Mutations in a nanobody designed against a bacterial glutaredoxin domain-containing protein

The target was a bacterial glutaredoxin domain-containing protein, or one domain of it: MTQPKQYIIYSTPTCGYCRLLKDWLTEQGVAFENVDVAMDPKRGQEMIQKTGQMGVPVSLITLADNREEIILGFDQRRIAALLGLPR

The starting nanobody, numbered sequentially along its chain, was: QVQLQESGGGLVQAGGSLRLSCTYSGQTSSIGYIGWFRQAPGKERETVATIIMIGDITQYADAVKGRFTISRDNAKDTVYLEMNSLKPEDTAVYYCASAPPFAPIGEYANWGQGTQVTVSS

This is the structural model for those sequences.
């Protein structure tokens, strides 16, 4: 496993896949910051500007080499590949 | 609640153009984004294009990039899908749908009735 420099999850409390993503990352030992975009308009705008997406969840991942990767939805295969996780 | 109505479908020859309209009404301040979708007989419904109402930020399916344009006329409460260089494989019922801000990806709360687009070879 390669720990990212930063892992931000944009989410809402009522989003089922947001919870599944957070639970899975916790099981894998990956640290992340949760951002509730329903309660934080500034960070909601940040998500839209960076991704062109208004739906959740959105992962903004800063890798060890400072590359930023944006993952829409709970794309477990792609996140696992980026971080060297099983599955 | 939000109501959506599509119009502008029809029969067109390959290479031709059509413009679809999606007129929205009701609690329109609750709309975060609108998408166009299409469903051909025997196929699953697929996303064509989306527009975020704040800032008119657009995204397109690969199959329609460069041929289709989604846009909005704020004064008319209408979202358009301009379809150029139409192909027989674009034949489908086209739907517009709306979602509130920060809805789960892929979940749309309100749907129109659909409008048929038929592209003849």

All structures and outcomes were computed rather than measured, with each mutation judged by how its predicted interface scored.

The first mutant, I105Y in the binder's CDR3, scored above the starting design. Isoleucine had lain against target G55, V56 and L72. Tyrosine traded the V56 packing for Q53 and G73 while keeping the backbone hydrogen bond to V56. Glycines leave the main chain exposed, and a flat ring probably covered that surface better. This mutant became the parent.

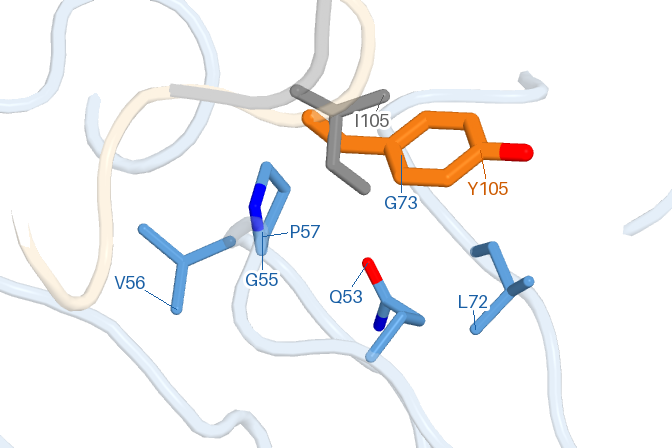
I105Y is shown with target Q53, G55, V56, L72 and G73, with the old side chain gray, the new one orange and the target blue. The close-ups each come from a single predicted structure, whose polar contacts are dashed; the text counts only contacts that most of the models share.

With Y33W+I57K, the modelled interaction got much weaker. In CDR1, tryptophan kept the tyrosine's contact with target M54 and added G55, while in CDR2 lysine stayed against G52. Binder Y105 gained a hydrogen bond to Q53 and packing with V56, but binder I52, Q59 and F102 lost their packing with Q53, G52 and M54, respectively. The larger ring may have displaced its neighbours, though the new charge could also have mattered.

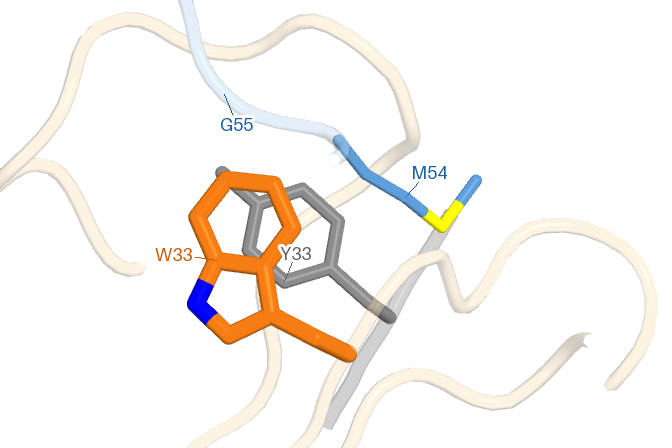
Y33W is shown beside target M54 and G55.

I57H+Q59L, both in CDR2, scored far below the parent. Both original side chains had rested on target G52. Histidine lay against I48 instead, and leucine only grazed Q53, so leaving the G52 loop uncovered was a plausible cause.

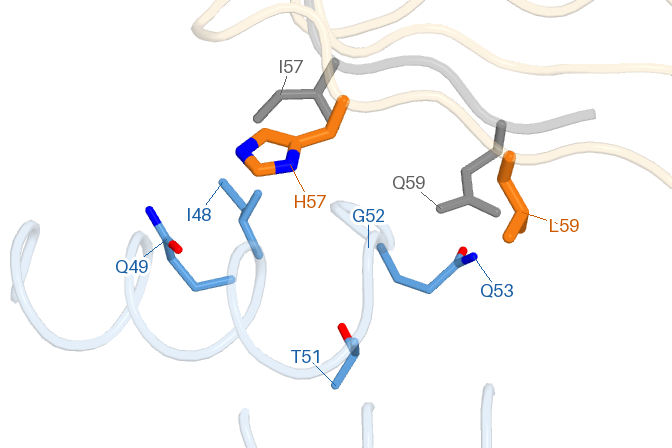
I57H+Q59L appears with target I48, Q49, T51, G52 and Q53.

The predicted effect of P101I+F102H was strongly negative, and the binder could not be placed reliably. In the parent's CDR3, P101 had touched target M54, and F102 had occupied a largely hydrophobic pocket formed by V37, G44, M47, I48 and M54. The more polar histidine may have suited that pocket poorly, but its effect was not separated from the loss of proline.

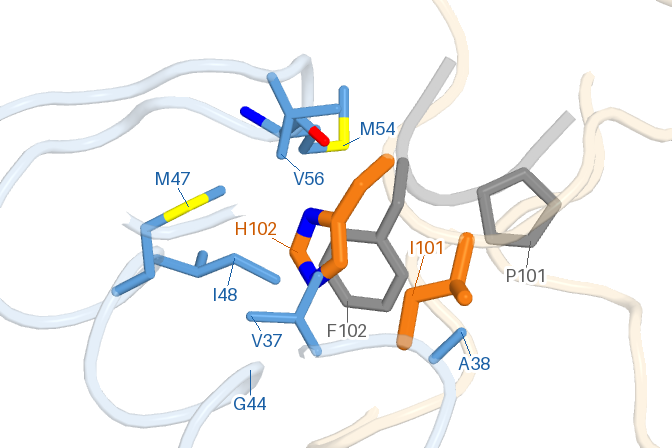
P101I+F102H is drawn with target V37, G44, M47, I48 and M54.

Y33F+Q59E underperformed by a wide margin in silico. Phenylalanine still met target M54 and glutamate still met G52, although binder Y105 lost contact with Q53. These small shifts did not explain so large a drop. The missing hydroxyl, or a negative charge near the target loop's carbonyls, could have contributed.

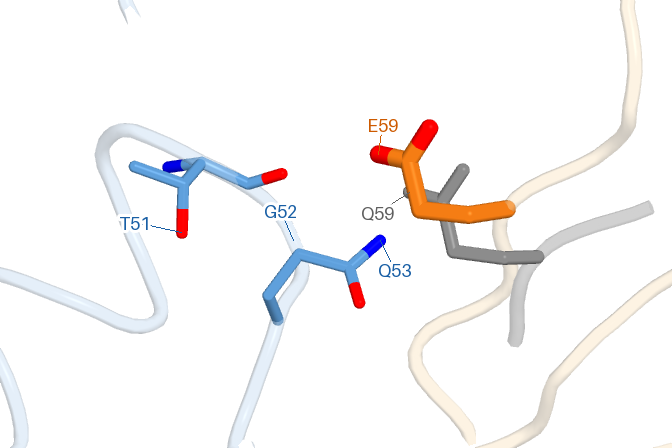
Q59E is shown near target T51, G52 and Q53.

A103N+Y105V was far inferior by the score. Both CDR3 positions kept their backbone hydrogen bonds to target V56. Valine touched G55, V56 and G73 but no longer reached Q53 or L72 as tyrosine had. The backbone pairing was apparently not enough, with either the reduced coverage or the larger, polar residue at 103 a possible cost.

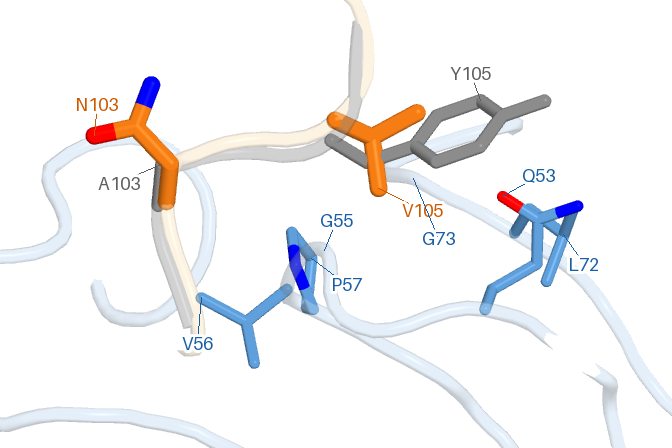
A103N+Y105V appears with target Q53, G55, V56, L72 and G73.

I52Q+Y105L scored far below the parent and gave no dependable binding geometry. Binder I52 in CDR2 had packed against target Q53 and M54, and Y105 had spanned Q53, G55, L72 and G73. The pair put an amide beside the methionine and removed an aromatic ring, and either could have unsettled the hold on this target loop.

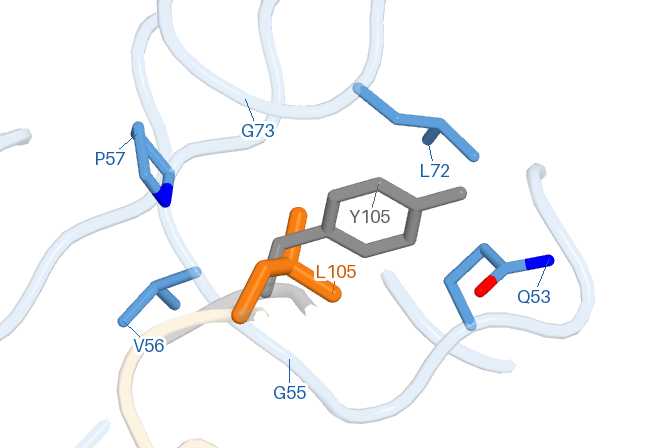
Y105L is drawn among target Q53, G55, V56, L72 and G73.

For I52Y+A103G, the predicted effect was also strongly negative, with the binder's placement uncertain. Tyrosine may have been too bulky for the space isoleucine had filled beside target Q53 and M54. Alternatively, glycine may have loosened the stretch of CDR3 where alanine had hydrogen-bonded to the V56 backbone.

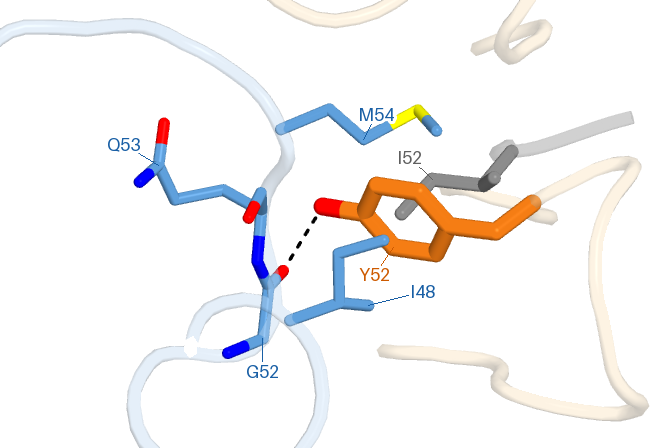
I52Y is shown with target I48, G52, Q53 and M54.

The single mutation I57Q made the modelled interaction weaker. Glutamine retained the isoleucine's contact with target G52 and also reached I48. The contacts therefore did not account for the decline, and touching more of the target was no guarantee of improvement.

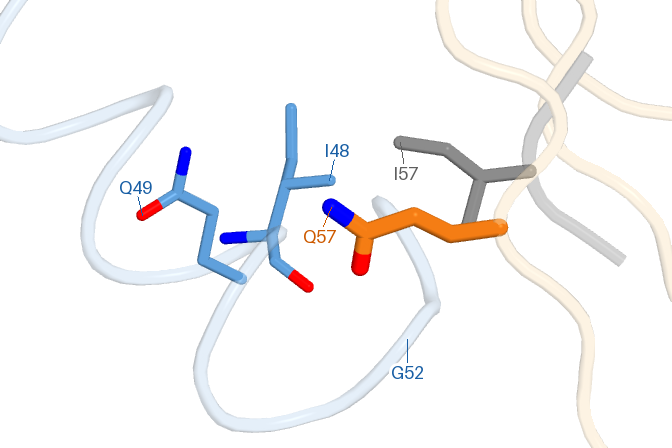
I57Q appears beside target I48, Q49 and G52.

P101S+P104V scored about level with the parent and was not carried forward. Serine touched target M54 as proline had. At 104, where proline had only brushed G55 and V56, valine settled against C15 and Y17. Neither CDR3 proline seemed essential, although a gain at one position could have hidden a loss at the other.

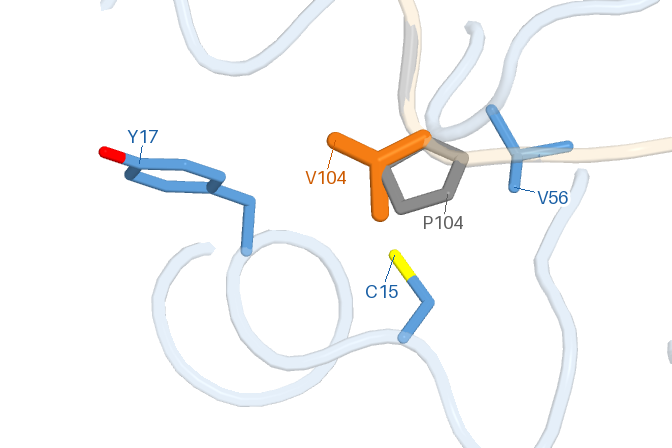
P104V is drawn with target C15, Y17 and V56.

Y33R underperformed severely in silico, yielding no trustworthy model of the complex. The binder's tyrosine had rested against target M54. Methionine packs well against aromatic rings, and a flexible, charged arginine was probably a poor substitute beside it.

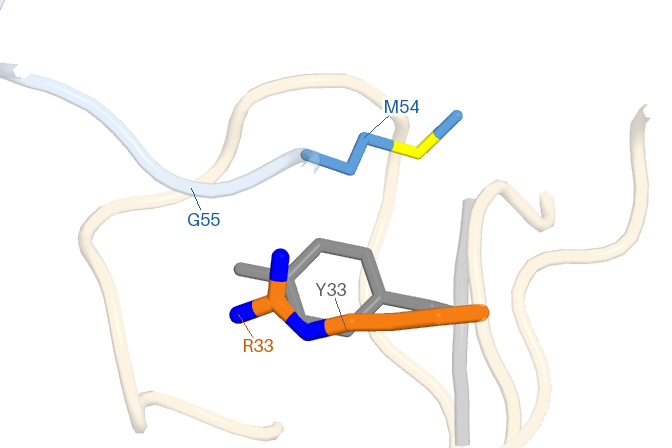
Y33R is shown next to target M54 and G55.

I52V+P104S outperformed the parent in silico. Valine kept the isoleucine's contacts with target Q53 and M54 and added I48, perhaps because a shorter hydrophobic side chain let CDR2 sit closer. Position 104 remained peripheral, with serine skimming Y17 and V56 where proline had skimmed G55 and V56. Neither mutation was tested alone, and both joined I105Y in the new parent.

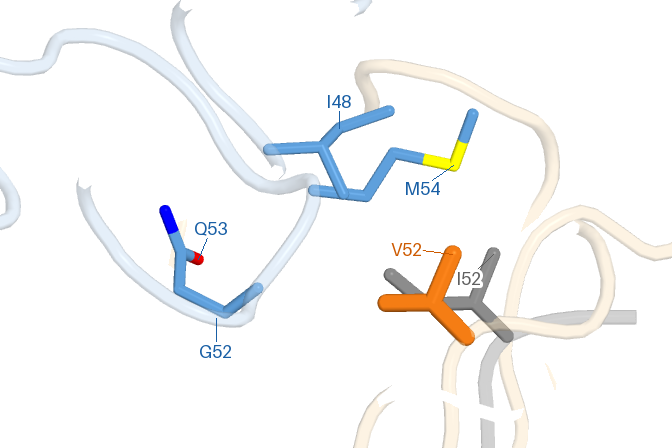
I52V appears with target I48, G52, Q53 and M54.

With I57Q+F102Y, the modelled interaction got stronger. Tyrosine kept all of phenylalanine's pocket contacts, with target V37, G44, M47, I48 and M54, and its backbone hydrogen bond to M54. Glutamine again added I48 to the G52 contact, and binder Q59 gained packing with Q53. Because I57Q alone had been unfavourable, the tyrosine may have helped, but the parent had changed in between, so the credit could not be assigned. Both mutations were carried into the parent.

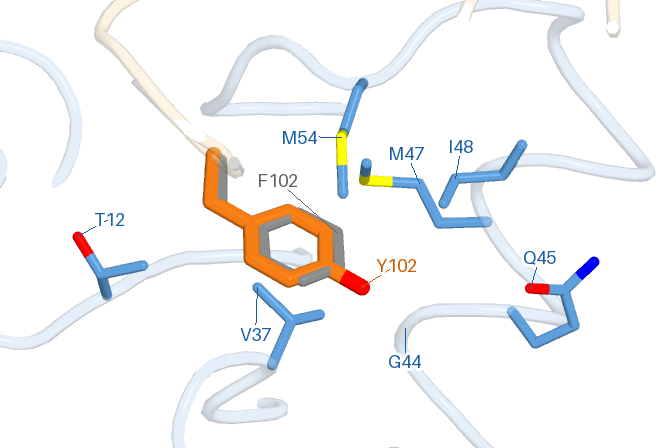
F102Y is drawn among target T12, V37, G44, Q45, M47, I48 and M54.

Y33I was inferior to this parent by the score. Isoleucine touched target Q53 in place of M54, and binder Q59 lost its own contact with Q53. Hydrophobicity alone seemed insufficient at 33, where the branched side chain did not reproduce the ring's fit against the methionine.

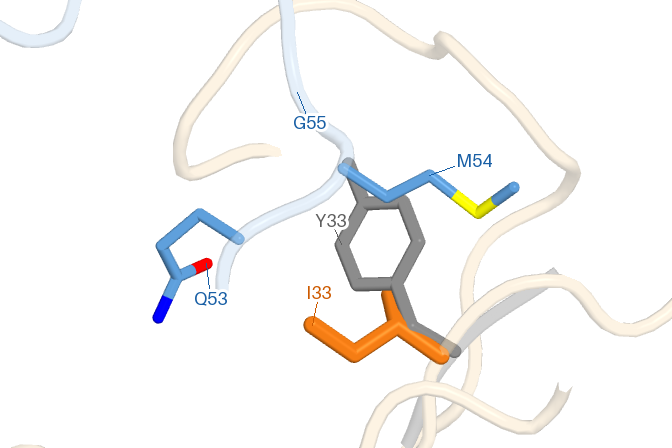
Y33I is shown with target Q53, M54 and G55.

T50F+Y102K had a strongly negative predicted effect and left the binding arrangement unresolved. Binder T50 in CDR2 had made no consistent contact with the target, whereas Y102 had filled the hydrophobic pocket. Burying a lysine there would be costly, and phenylalanine at 50 might also have crowded the binder's own loops.

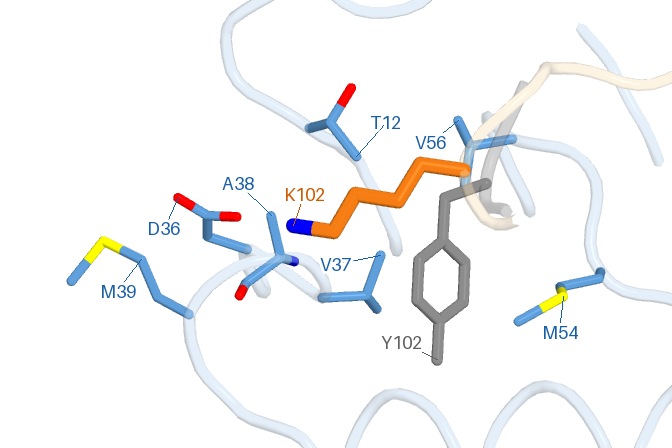
Y102K, laid onto the parent's pose, appears with target T12, V37, M54 and V56.

Y33I+Y102V scored far below the parent, with no reliable placement on the target. Both tyrosines had flanked target M54. Y33I alone had caused a milder decline, which suggested additional harm from valine, probably too short to reach across the pocket to V37, G44 and M47.

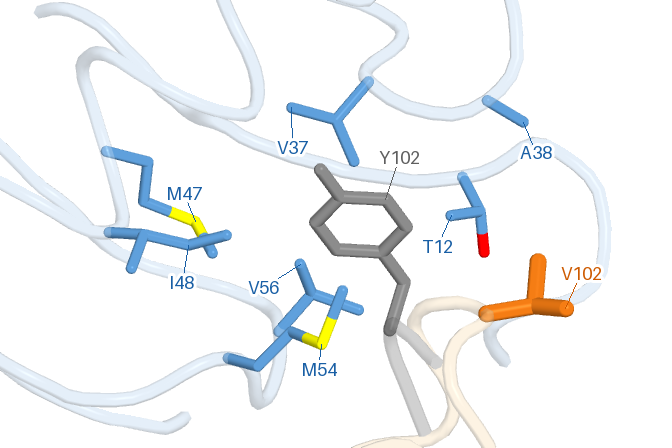
Y102V, laid onto the parent's pose, is shown with target V37, M47, I48 and M54.

Y102S by itself made the modelled interaction much weaker, and no convincing complex emerged. Serine offered a hydroxyl and could in principle have made the same backbone hydrogen bond to target M54. It lacked the ring that had filled the pocket, which pointed to that ring as the tyrosine's important feature.

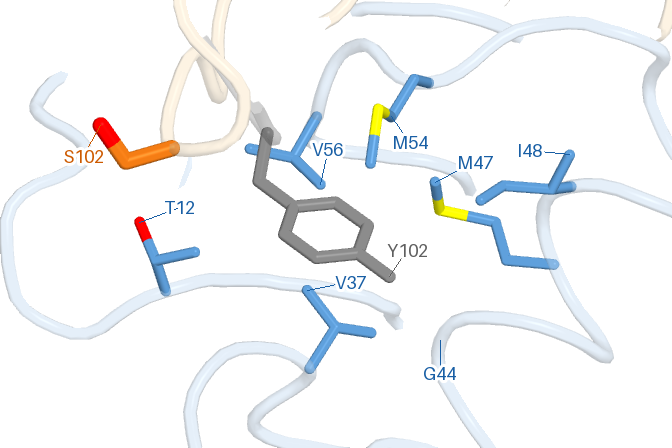
Y102S, superimposed on the parent's pose, appears with target V37, G44, M47, I48 and M54.

P101N+Y105N was far inferior by the score, and its position on the target was uncertain. Binder P101 had touched target M54, and Y105 had covered Q53, G55, L72 and G73. Since serine had been tolerated at 101 in an earlier pair, replacing the ring at 105 with a small amide was the likelier cause, though this was not isolated.

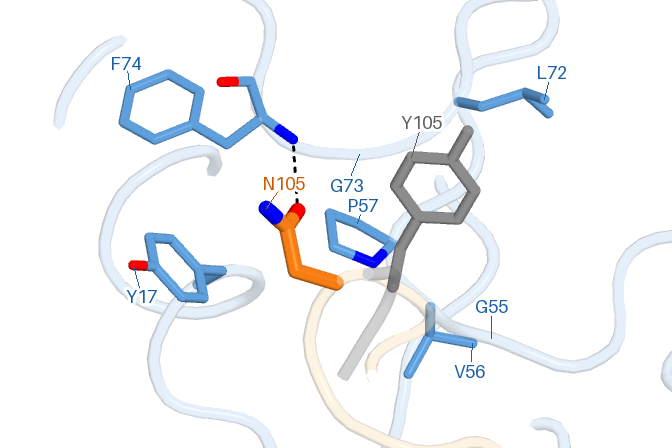
Y105N is drawn with target Y17, G55, V56, L72, G73 and F74.

Y102K alone underperformed heavily in silico, again without a settled binding geometry. The lysine was thus sufficient for a large loss without T50F. Its slender, charged side chain presumably could not replace an aromatic ring among target V37, M47, I48 and M54.

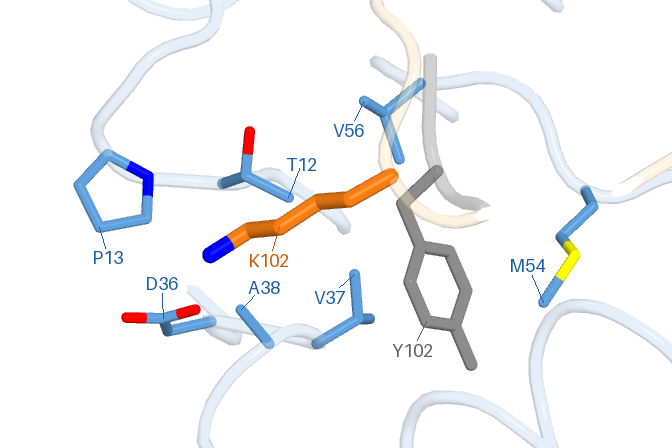
Y102K, superimposed on the parent's pose, is shown with target T12, D36, V37, M54 and V56.

The best design overall was I52V+I57Q+F102Y+P104S+I105Y, which scored far above the start and had a confidently predicted interface. Its sequence was: QVQLQESGGGLVQAGGSLRLSCTYSGQTSSIGYIGWFRQAPGKERETVATIVMIGDQTQYADAVKGRFTISRDNAKDTVYLEMNSLKPEDTAVYYCASAPPYASYGEYANWGQGTQVTVSS

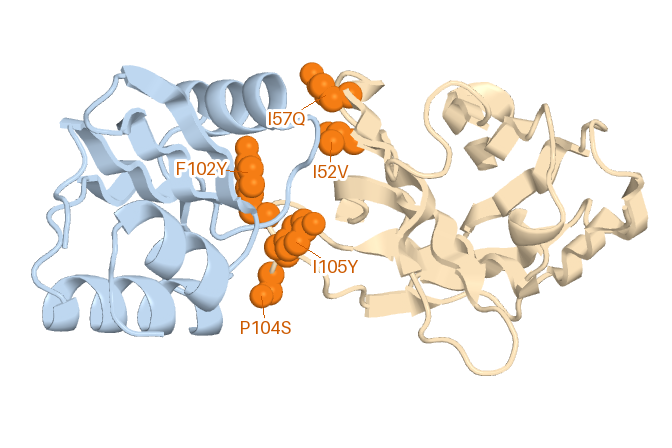
The final complex is shown with the target pale blue, the binder pale orange and the side chains that differ from the start as orange spheres.

Taken together, the predictions favoured a binder that enclosed the target's G52 to V56 loop, with M54 at the centre. CDR3 supplied backbone hydrogen bonds from 102 to target M54 and from 103 and 105 to target V56, along with two aromatic side chains. Binder position 102 called for phenylalanine or tyrosine in the pocket lined by V37, G44, M47, I48 and M54. Position 105 did best with tyrosine spread over Q53, G55, L72 and G73. Alanine remained the safe choice at 103, where alternatives were tried only in pairs, while 101 and 104 accepted some substitutions.

Around that core, the predictions favoured tyrosine at binder position 33 against target M54, a compact hydrophobic residue at 52, and glutamine at 59, which in the final design hydrogen-bonded to the backbone of target T51. Glutamine at 57 was supported only in the final combination. The clearest things to avoid were a small or charged residue at 102 and arginine or isoleucine at 33. On the weaker evidence of paired mutations, the predictions also disfavoured other rings at 33, bulky or polar residues at 52, leucine or glutamate at 59, and non-aromatic residues at 105.